# Reading a minibinder interface, replacement by replacement

The target is the ferric uptake regulation protein from Fibrobacteraceae.

Target sequence: MNLSESLKSKNIRPSIQRMRILDYLHSQKNHPTVDTIYEALHPEIPTLSRTTVYNTLQTFQKCHLVSALDFGDGSIHYDADTFPHIHFKCQECNAIHDVFVVPEDIQKHLEKGTILTSSQFYAFGICAKCAKKSR

Starting binder: NKEAEEFLRFLKNAYEYAQRMARRYERQGLKDAADFAKYFMGVLANMAFSVEGRMKNPEIPEEYINQKVSAYRQYAEQLARRFAEIAEEEAKKQ

The two are predicted to dock like this:
């Protein structure tokens, strides 16, 4: 896989910061916020700012390299796995898990002529580990 | 990870096929089919990058990667079917 080619295919000029942010998203399963990405990358890229991370993610979102996830916790989380699937958030430990089930295409269930611009599928509950602790 | 390596080979082959089809459809004046082929190439490349990135991270369980590969394969098959439908429908308008 070539990060530079991926960015160029979306008309994004490659830079070290952009490639590292995208690489971080593809090498983790933690669904990071802007702050999470900044804190992970700033030690190796001292000139990186939170504003740069935010602007980079907005650019990536516009060209569909990432999805923005809102779990209602006051922050936006990001996911480079942009194919349709489900995210589960544990309400006790706040862990976010991918559920690799491809949902049905909802476009065919919408009124004809509807323009679907995005969709996100969330599930909330108590993970097995937390449920065992509460007995 | 044998399943992930097999899937990466599949993605490479599918990417190269979509690339050839994009060129062919452009020459035939089938703009919608060519545009979808290029979109499909992007999705396949993103899947490959995502699988490779997680394979290099020892903290990522192989089971997580295998579940992801299974879902990616299912979605790639859906897009391949849509690609064929777009190309067939556009060609009928000739």

All structures and binding effects here are computed rather than measured, so they may be mistaken.

## p.Tyr75Trp

The starting binder is our first template, the design each candidate must beat. Its Tyr75, on helix 3, rests against the target's Phe83, Pro84 and Val102. With tryptophan here, the predicted interaction is essentially unaffected, and tyrosine stays. The larger ring keeps Phe83 and Pro84 but loses Val102, so extra bulk seems to offer nothing.

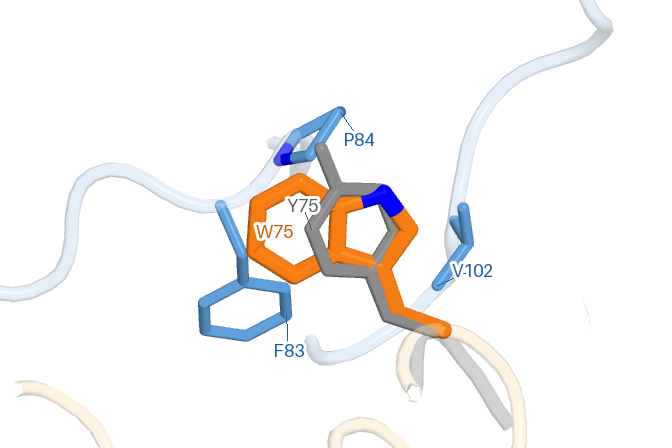
p.Tyr75Trp beside target Phe83, Pro84 and Val102, with the old side chain gray, the new one orange and target residues blue. Each close-up shows one of several predicted models, with close polar atoms joined by dashes; the text follows the consensus of the predictions, so the two can differ.

## p.Asn46Asp, p.Ala48Ile, p.Glu52Lys and p.Lys68Tyr

On helix 2, binder Asn46 hydrogen-bonds to target His26 and the Ala80 backbone, while positions 48 and 52 make no steady contact. On helix 3, Lys68 pairs with target Asp81 and touches Phe100.

Together, these replacements greatly worsen predicted binding and are discarded. Asp46 trades its hydrogen bonds for a salt bridge to target Lys10, and Tyr68 keeps its neighbors without the charge pairing. Either change could contribute.

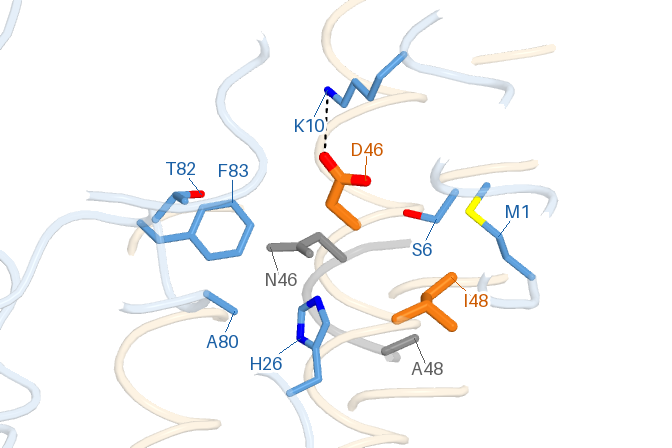
p.Asn46Asp and p.Ala48Ile, with target residues including Lys10, His26 and Ala80.

## p.Arg54Lys

Binder Arg54, on helix 2, hydrogen-bonds to the target backbone at Leu25, His26 and Gln28, leans on His26 and Ser27, and forms a salt bridge with Asp81.

The lysine variant is a keeper: it is predicted to bind better and becomes the template. It retains the salt bridge and the bonds to His26 and Gln28. A slimmer cation may fit more comfortably, though the contacts alone do not explain the gain.

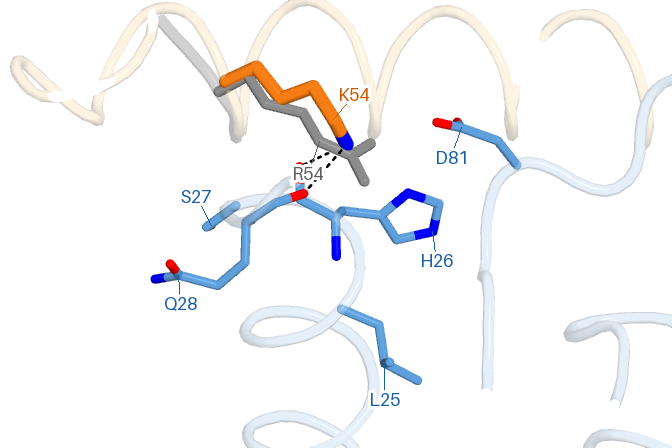
p.Arg54Lys with target Leu25, His26, Ser27, Gln28 and Asp81.

## p.Phe49Asn

On binder helix 2, Phe49 covers target Met1, Asn2, Leu3, Ser6 and His26. The predicted affinity with asparagine roughly equals the template's, so phenylalanine stays. Asn49 keeps Leu3 and His26 and hydrogen-bonds to Ser6, while binder Ala48 picks up Met1, perhaps compensating for the missing ring.

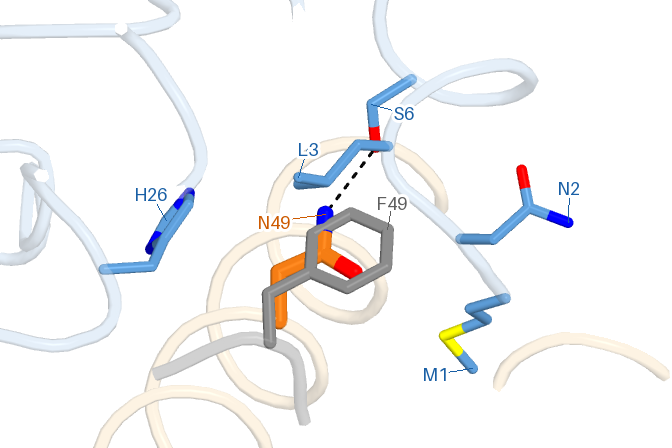
p.Phe49Asn with target Met1, Asn2, Leu3, Ser6 and His26.

## p.Lys54Tyr and p.Asn57Trp

Binder Lys54 links the target's His26 and Gln28 backbone with Asp81, and Asn57, in the following loop, bonds to the target's Ser27 backbone. The computed verdict on this aromatic pair is greatly weakened binding, and the template stands. No reliable bound arrangement emerges, possibly because bulky rings cannot reproduce those polar links.

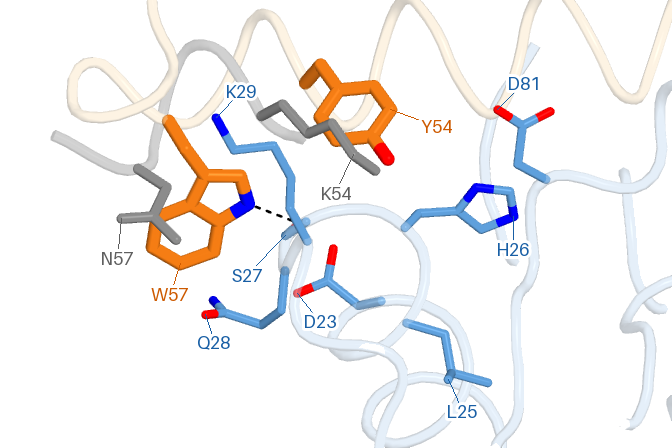
p.Lys54Tyr and p.Asn57Trp near target His26, Ser27, Gln28 and Asp81.

## p.Phe49Ser

Serine now replaces the binder ring that spans the target's N-terminus and His26. The modelled interaction suffers, and Phe49 stays. Ser49 reaches only His26, which binder Ser50 now also touches. Unlike asparagine, serine is probably too short to engage target Leu3 and Ser6.

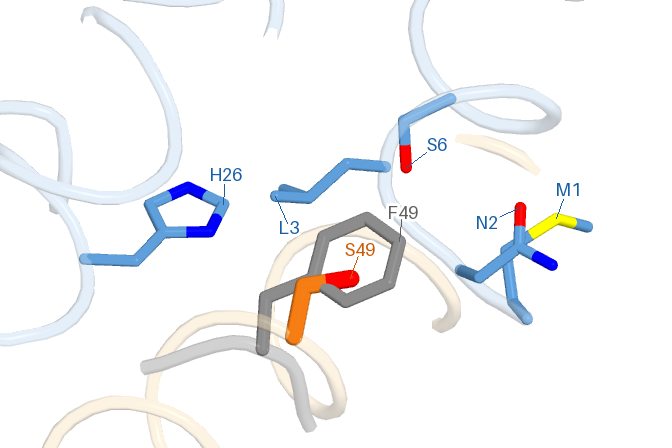
p.Phe49Ser with target Met1, Asn2, Leu3, Ser6 and His26.

## p.Asn46Lys

This candidate puts a long cation in place of binder Asn46, the partner of target His26 and Ala80. Predicted binding worsens sharply, so it is set aside. Lys46 instead bonds to target Thr82 and touches Phe83, while binder Phe49 loses target Met1, Asn2 and Ser6. The longer side chain may displace helix 2.

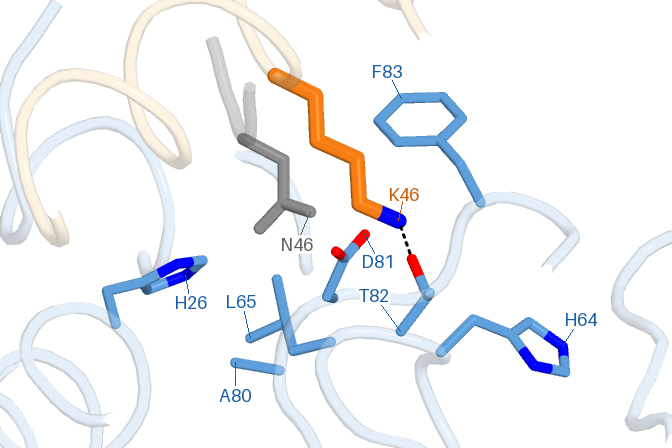
p.Asn46Lys near target His26, Ala80, Thr82 and Phe83.

## p.Ser50His

Binder Ser50, on helix 2, hydrogen-bonds to target Asp81. The histidine variant is one to drop, with far worse predicted binding. His50 bonds to target His26 and presses against Asp81, but the binder loses its Lys54 salt bridge and some helix 3 contacts with target Phe100 and Val102. Crowding is a plausible cause.

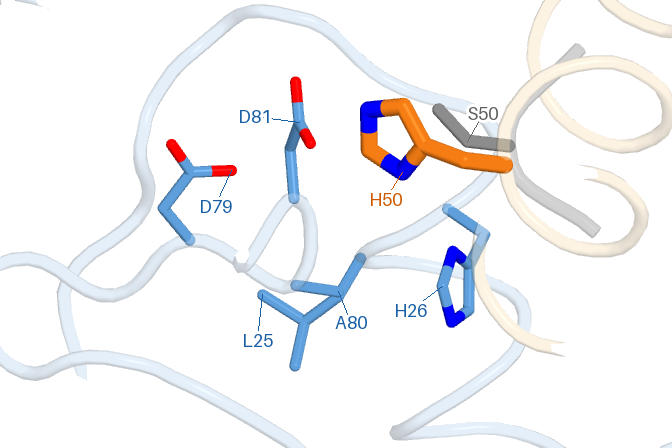
p.Ser50His near target His26, Ala80 and Asp81.

## p.Lys56Tyr and p.Gln74Met

Binder Lys56, on helix 2, pairs with target Asp23, and Gln74, on helix 3, touches target Val102. Expected affinity after both replacements about matches that of the template, which is retained. Neither new residue makes steady contact, and binder Ser50 and Lys54 lose their bonds to target Asp81. Added packing by binder Lys54 and Tyr72 may offset this.

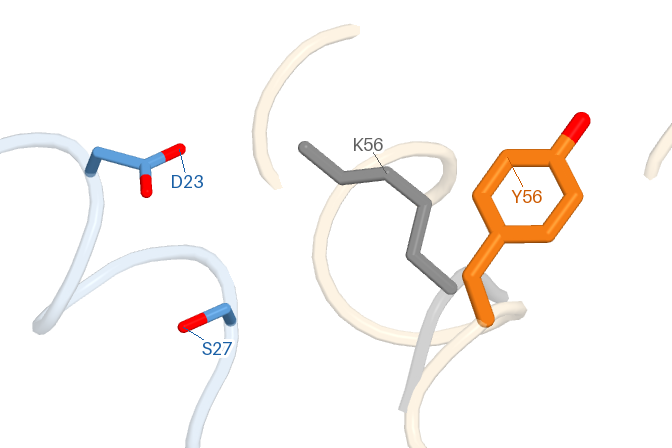
p.Lys56Tyr with target Asp23 and Ser27.

## p.Tyr64Leu

On binder helix 3, Tyr64 lies against target Lys29, Asp98 and Phe100 and hydrogen-bonds to Asp98. The prediction for leucine is much weaker binding, so tyrosine stays. The binder cannot be placed with confidence. Leucine lacks both the flat ring and the hydroxyl, and either could matter.

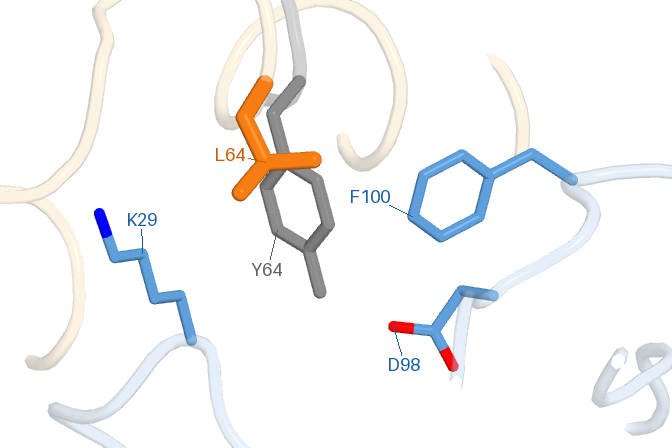
p.Tyr64Leu with target Lys29, Asp98 and Phe100.

## p.Phe49Ile, p.Lys68Arg, p.Tyr72Asn and p.Tyr75Arg

Binder Phe49 covers the target's N-terminus. Along helix 3, Lys68 and Tyr72 bond to target Asp81, and Tyr72 and Tyr75 both meet target Phe83. The predicted interaction suffers badly, and nothing is carried forward. No dependable complex results, so lost aromatic packing is only a suspicion, and no single replacement can be blamed.

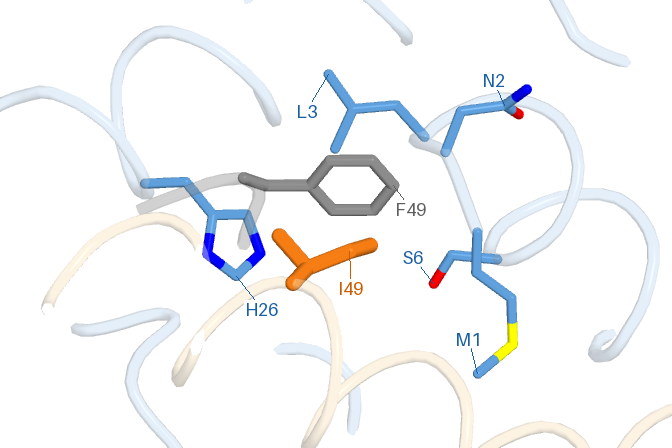
p.Phe49Ile with target Met1, Asn2, Leu3, Ser6 and His26.

## p.Ala18Lys and p.Gln74Val

Binder Ala18, on helix 1, has no steady target contact, while Gln74 meets target Val102. With this pair, predicted binding improves, and both replacements enter the template.

Lys18 stays off the interface, and Val74 offers Val102 a nonpolar partner, which may suit it better. Binder Lys54 and Tyr72 gain packing against target Gln28 and Asp81, respectively, while Ser50 and Lys54 lose their bonds to Asp81. The credit cannot be divided between the replacements.

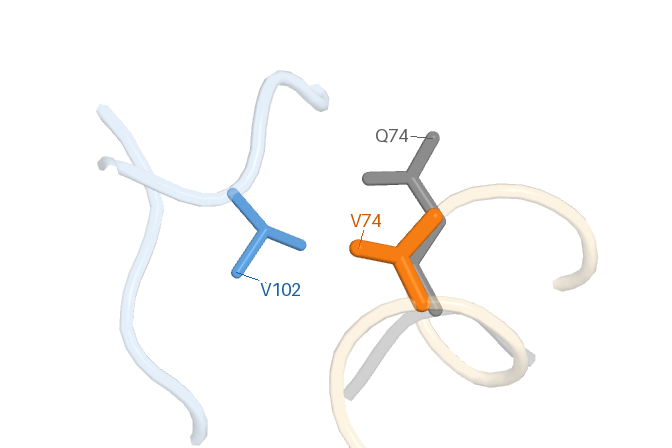
p.Gln74Val with target Val102.

## p.Phe40Met

Binder Phe40, on helix 2, makes no lasting contact with the target. The methionine variant brings no clear predicted gain or loss and is not adopted. Met40 also stays clear of the target, which probably explains the indifference, although binder Lys54 gains contact with target Lys29.

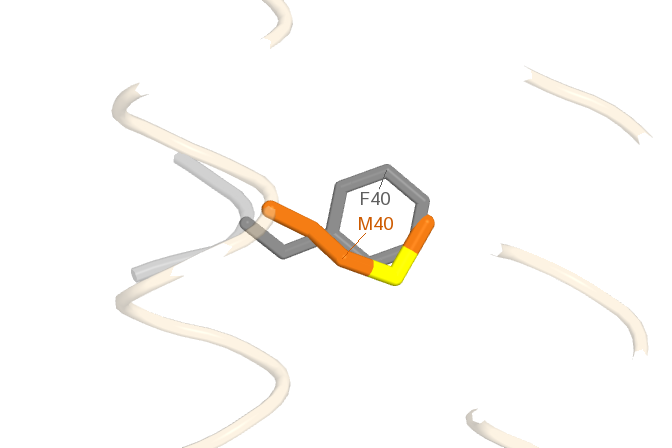
p.Phe40Met, with no target residue near enough to draw.

## p.Asn46Asp

Aspartate now replaces binder Asn46, the partner of target His26 and Ala80, on its own. Its predicted affinity trails the template's, so asparagine stays. Asp46 only grazes His26, although binder Ser50 and Lys54 regain their bonds to target Asp81. The two side chains are similar in size, which suggests that the amide's hydrogen-bond donor matters, or that negative charge is unwelcome here.

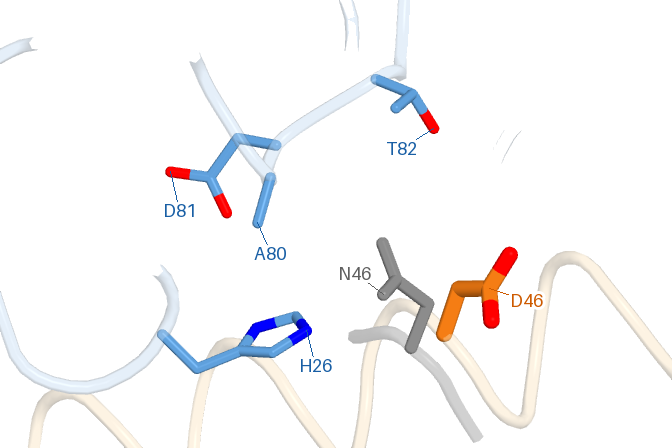
p.Asn46Asp with target His26, Ala80, Asp81 and Thr82.

## p.Gly42Asp, p.Leu44Ile, p.Ala45Leu and p.Tyr72Gln

On binder helix 2, Gly42 and Leu44 lack steady contacts, and Ala45 just brushes target Met1. Binder Tyr72 bonds to target Asp81 and lies against it and Phe83. The computed verdict is improved binding, and all four replacements join the template.

Asp42 forms a salt bridge with target Lys10, Leu45 settles against Met1, Ile44 remains uninvolved, and Gln72 keeps only Phe83. Binder Asn46 gains a bond to target Thr82, and Ser50 gains bonds to target His26 and Asp81, while binder Tyr15 loses Met1. The added charge pair and nonpolar contact plausibly help, but neither is tested alone.

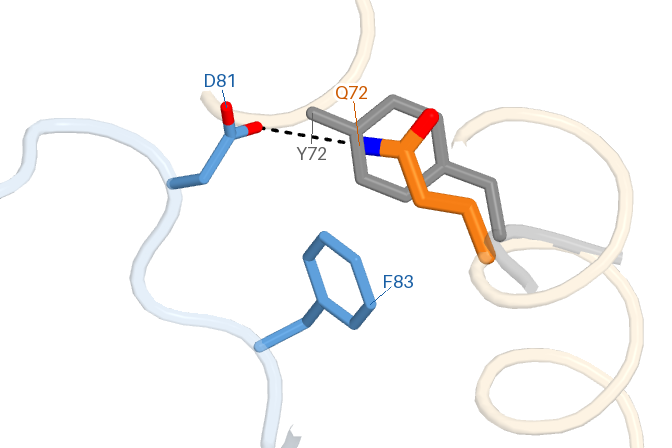
p.Tyr72Gln with target Asp81 and Phe83.

## p.Asn46Met and p.Lys54Tyr

Binder Asn46 now bonds to target Ala80 and Thr82, and Lys54 to target His26, Gln28 and Asp81. With both replaced, the modelled interaction suffers heavily, and the template stands. Met46 touches target Leu65, and Tyr54 lies against target Ser27 and Lys29. Such packing apparently cannot substitute for the lost polar bonds.

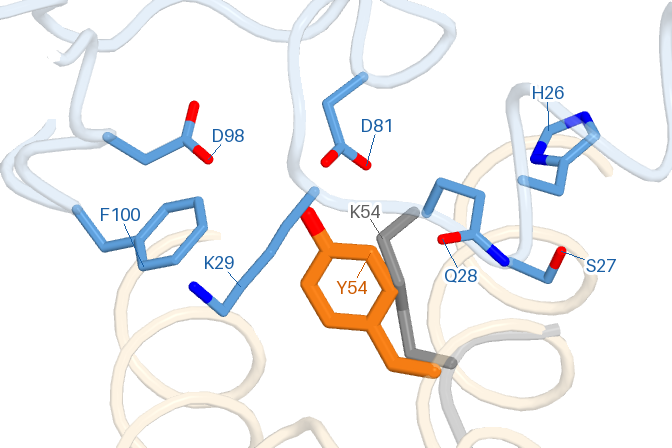
p.Lys54Tyr near target His26, Ser27, Gln28, Lys29 and Asp81.

## p.Phe49Lys, p.Gly53Tyr, p.Gln67Glu and p.Lys68Val

On binder helix 2, Phe49 covers the target's N-terminus and Gly53 skims target His26 and Ser27. On helix 3, Gln67 brushes target Phe100 and Lys68 pairs with target Asp81.

This combination makes predicted binding far worse and is discarded. Tyr53 reaches target Leu3, Asp23, His26 and Ser27, and Glu67 meets Phe100. However, Lys49 keeps only Leu3 and His26, Val68 loses Asp81, and binder Ser50 and Lys54 lose backbone bonds with His26. Those losses seem to outweigh the new contacts.

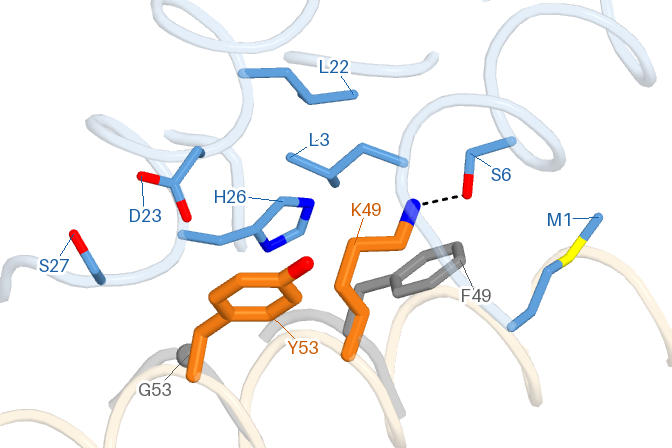
p.Phe49Lys and p.Gly53Tyr near target Leu3, Asp23, His26 and Ser27.

## What this target wants from a binder

The best design carries p.Ala18Lys, p.Gly42Asp, p.Leu44Ile, p.Ala45Leu, p.Arg54Lys, p.Tyr72Gln and p.Gln74Val. It is predicted to bind far better than the start, with a confidently modelled interface.

Final binder: NKEAEEFLRFLKNAYEYKQRMARRYERQGLKDAADFAKYFMDVILNMAFSVEGKMKNPEIPEEYINQKVSAQRVYAEQLARRFAEIAEEEAKKQ

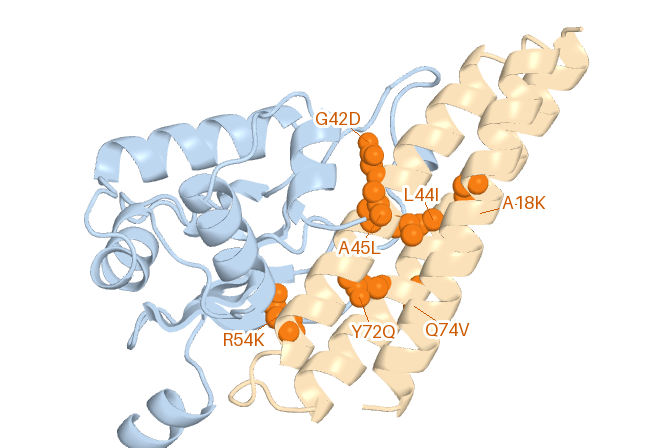
The final complex, with the target pale blue, the binder pale orange and side chains that differ from the start as orange spheres.

The predictions favor a closely fitted polar center on binder helix 2: asparagine at 46 for the target's Ala80 backbone, a small serine at 50, and lysine at 54 for the target's His26 and Gln28 backbone. Position 49 does well with phenylalanine against the target's N-terminus and tolerates asparagine.

On helix 3, they favor tyrosine at 64, facing target Lys29, Asp98 and Phe100. Tyrosine and tryptophan serve about equally at 75, over target Phe83 and Pro84. Support is less direct for binder Asp42, Leu45, Lys68 and Val74, opposite target Lys10, Met1, Asp81 and Val102, respectively, because those positions change only in groups.

The predictions argue against aspartate or lysine at binder position 46, serine at 49, histidine at 50 and leucine at 64, and both combinations with tyrosine at 54 fare poorly. Overall, they favor preserving the polar center and adding matched charges and nonpolar contacts around it.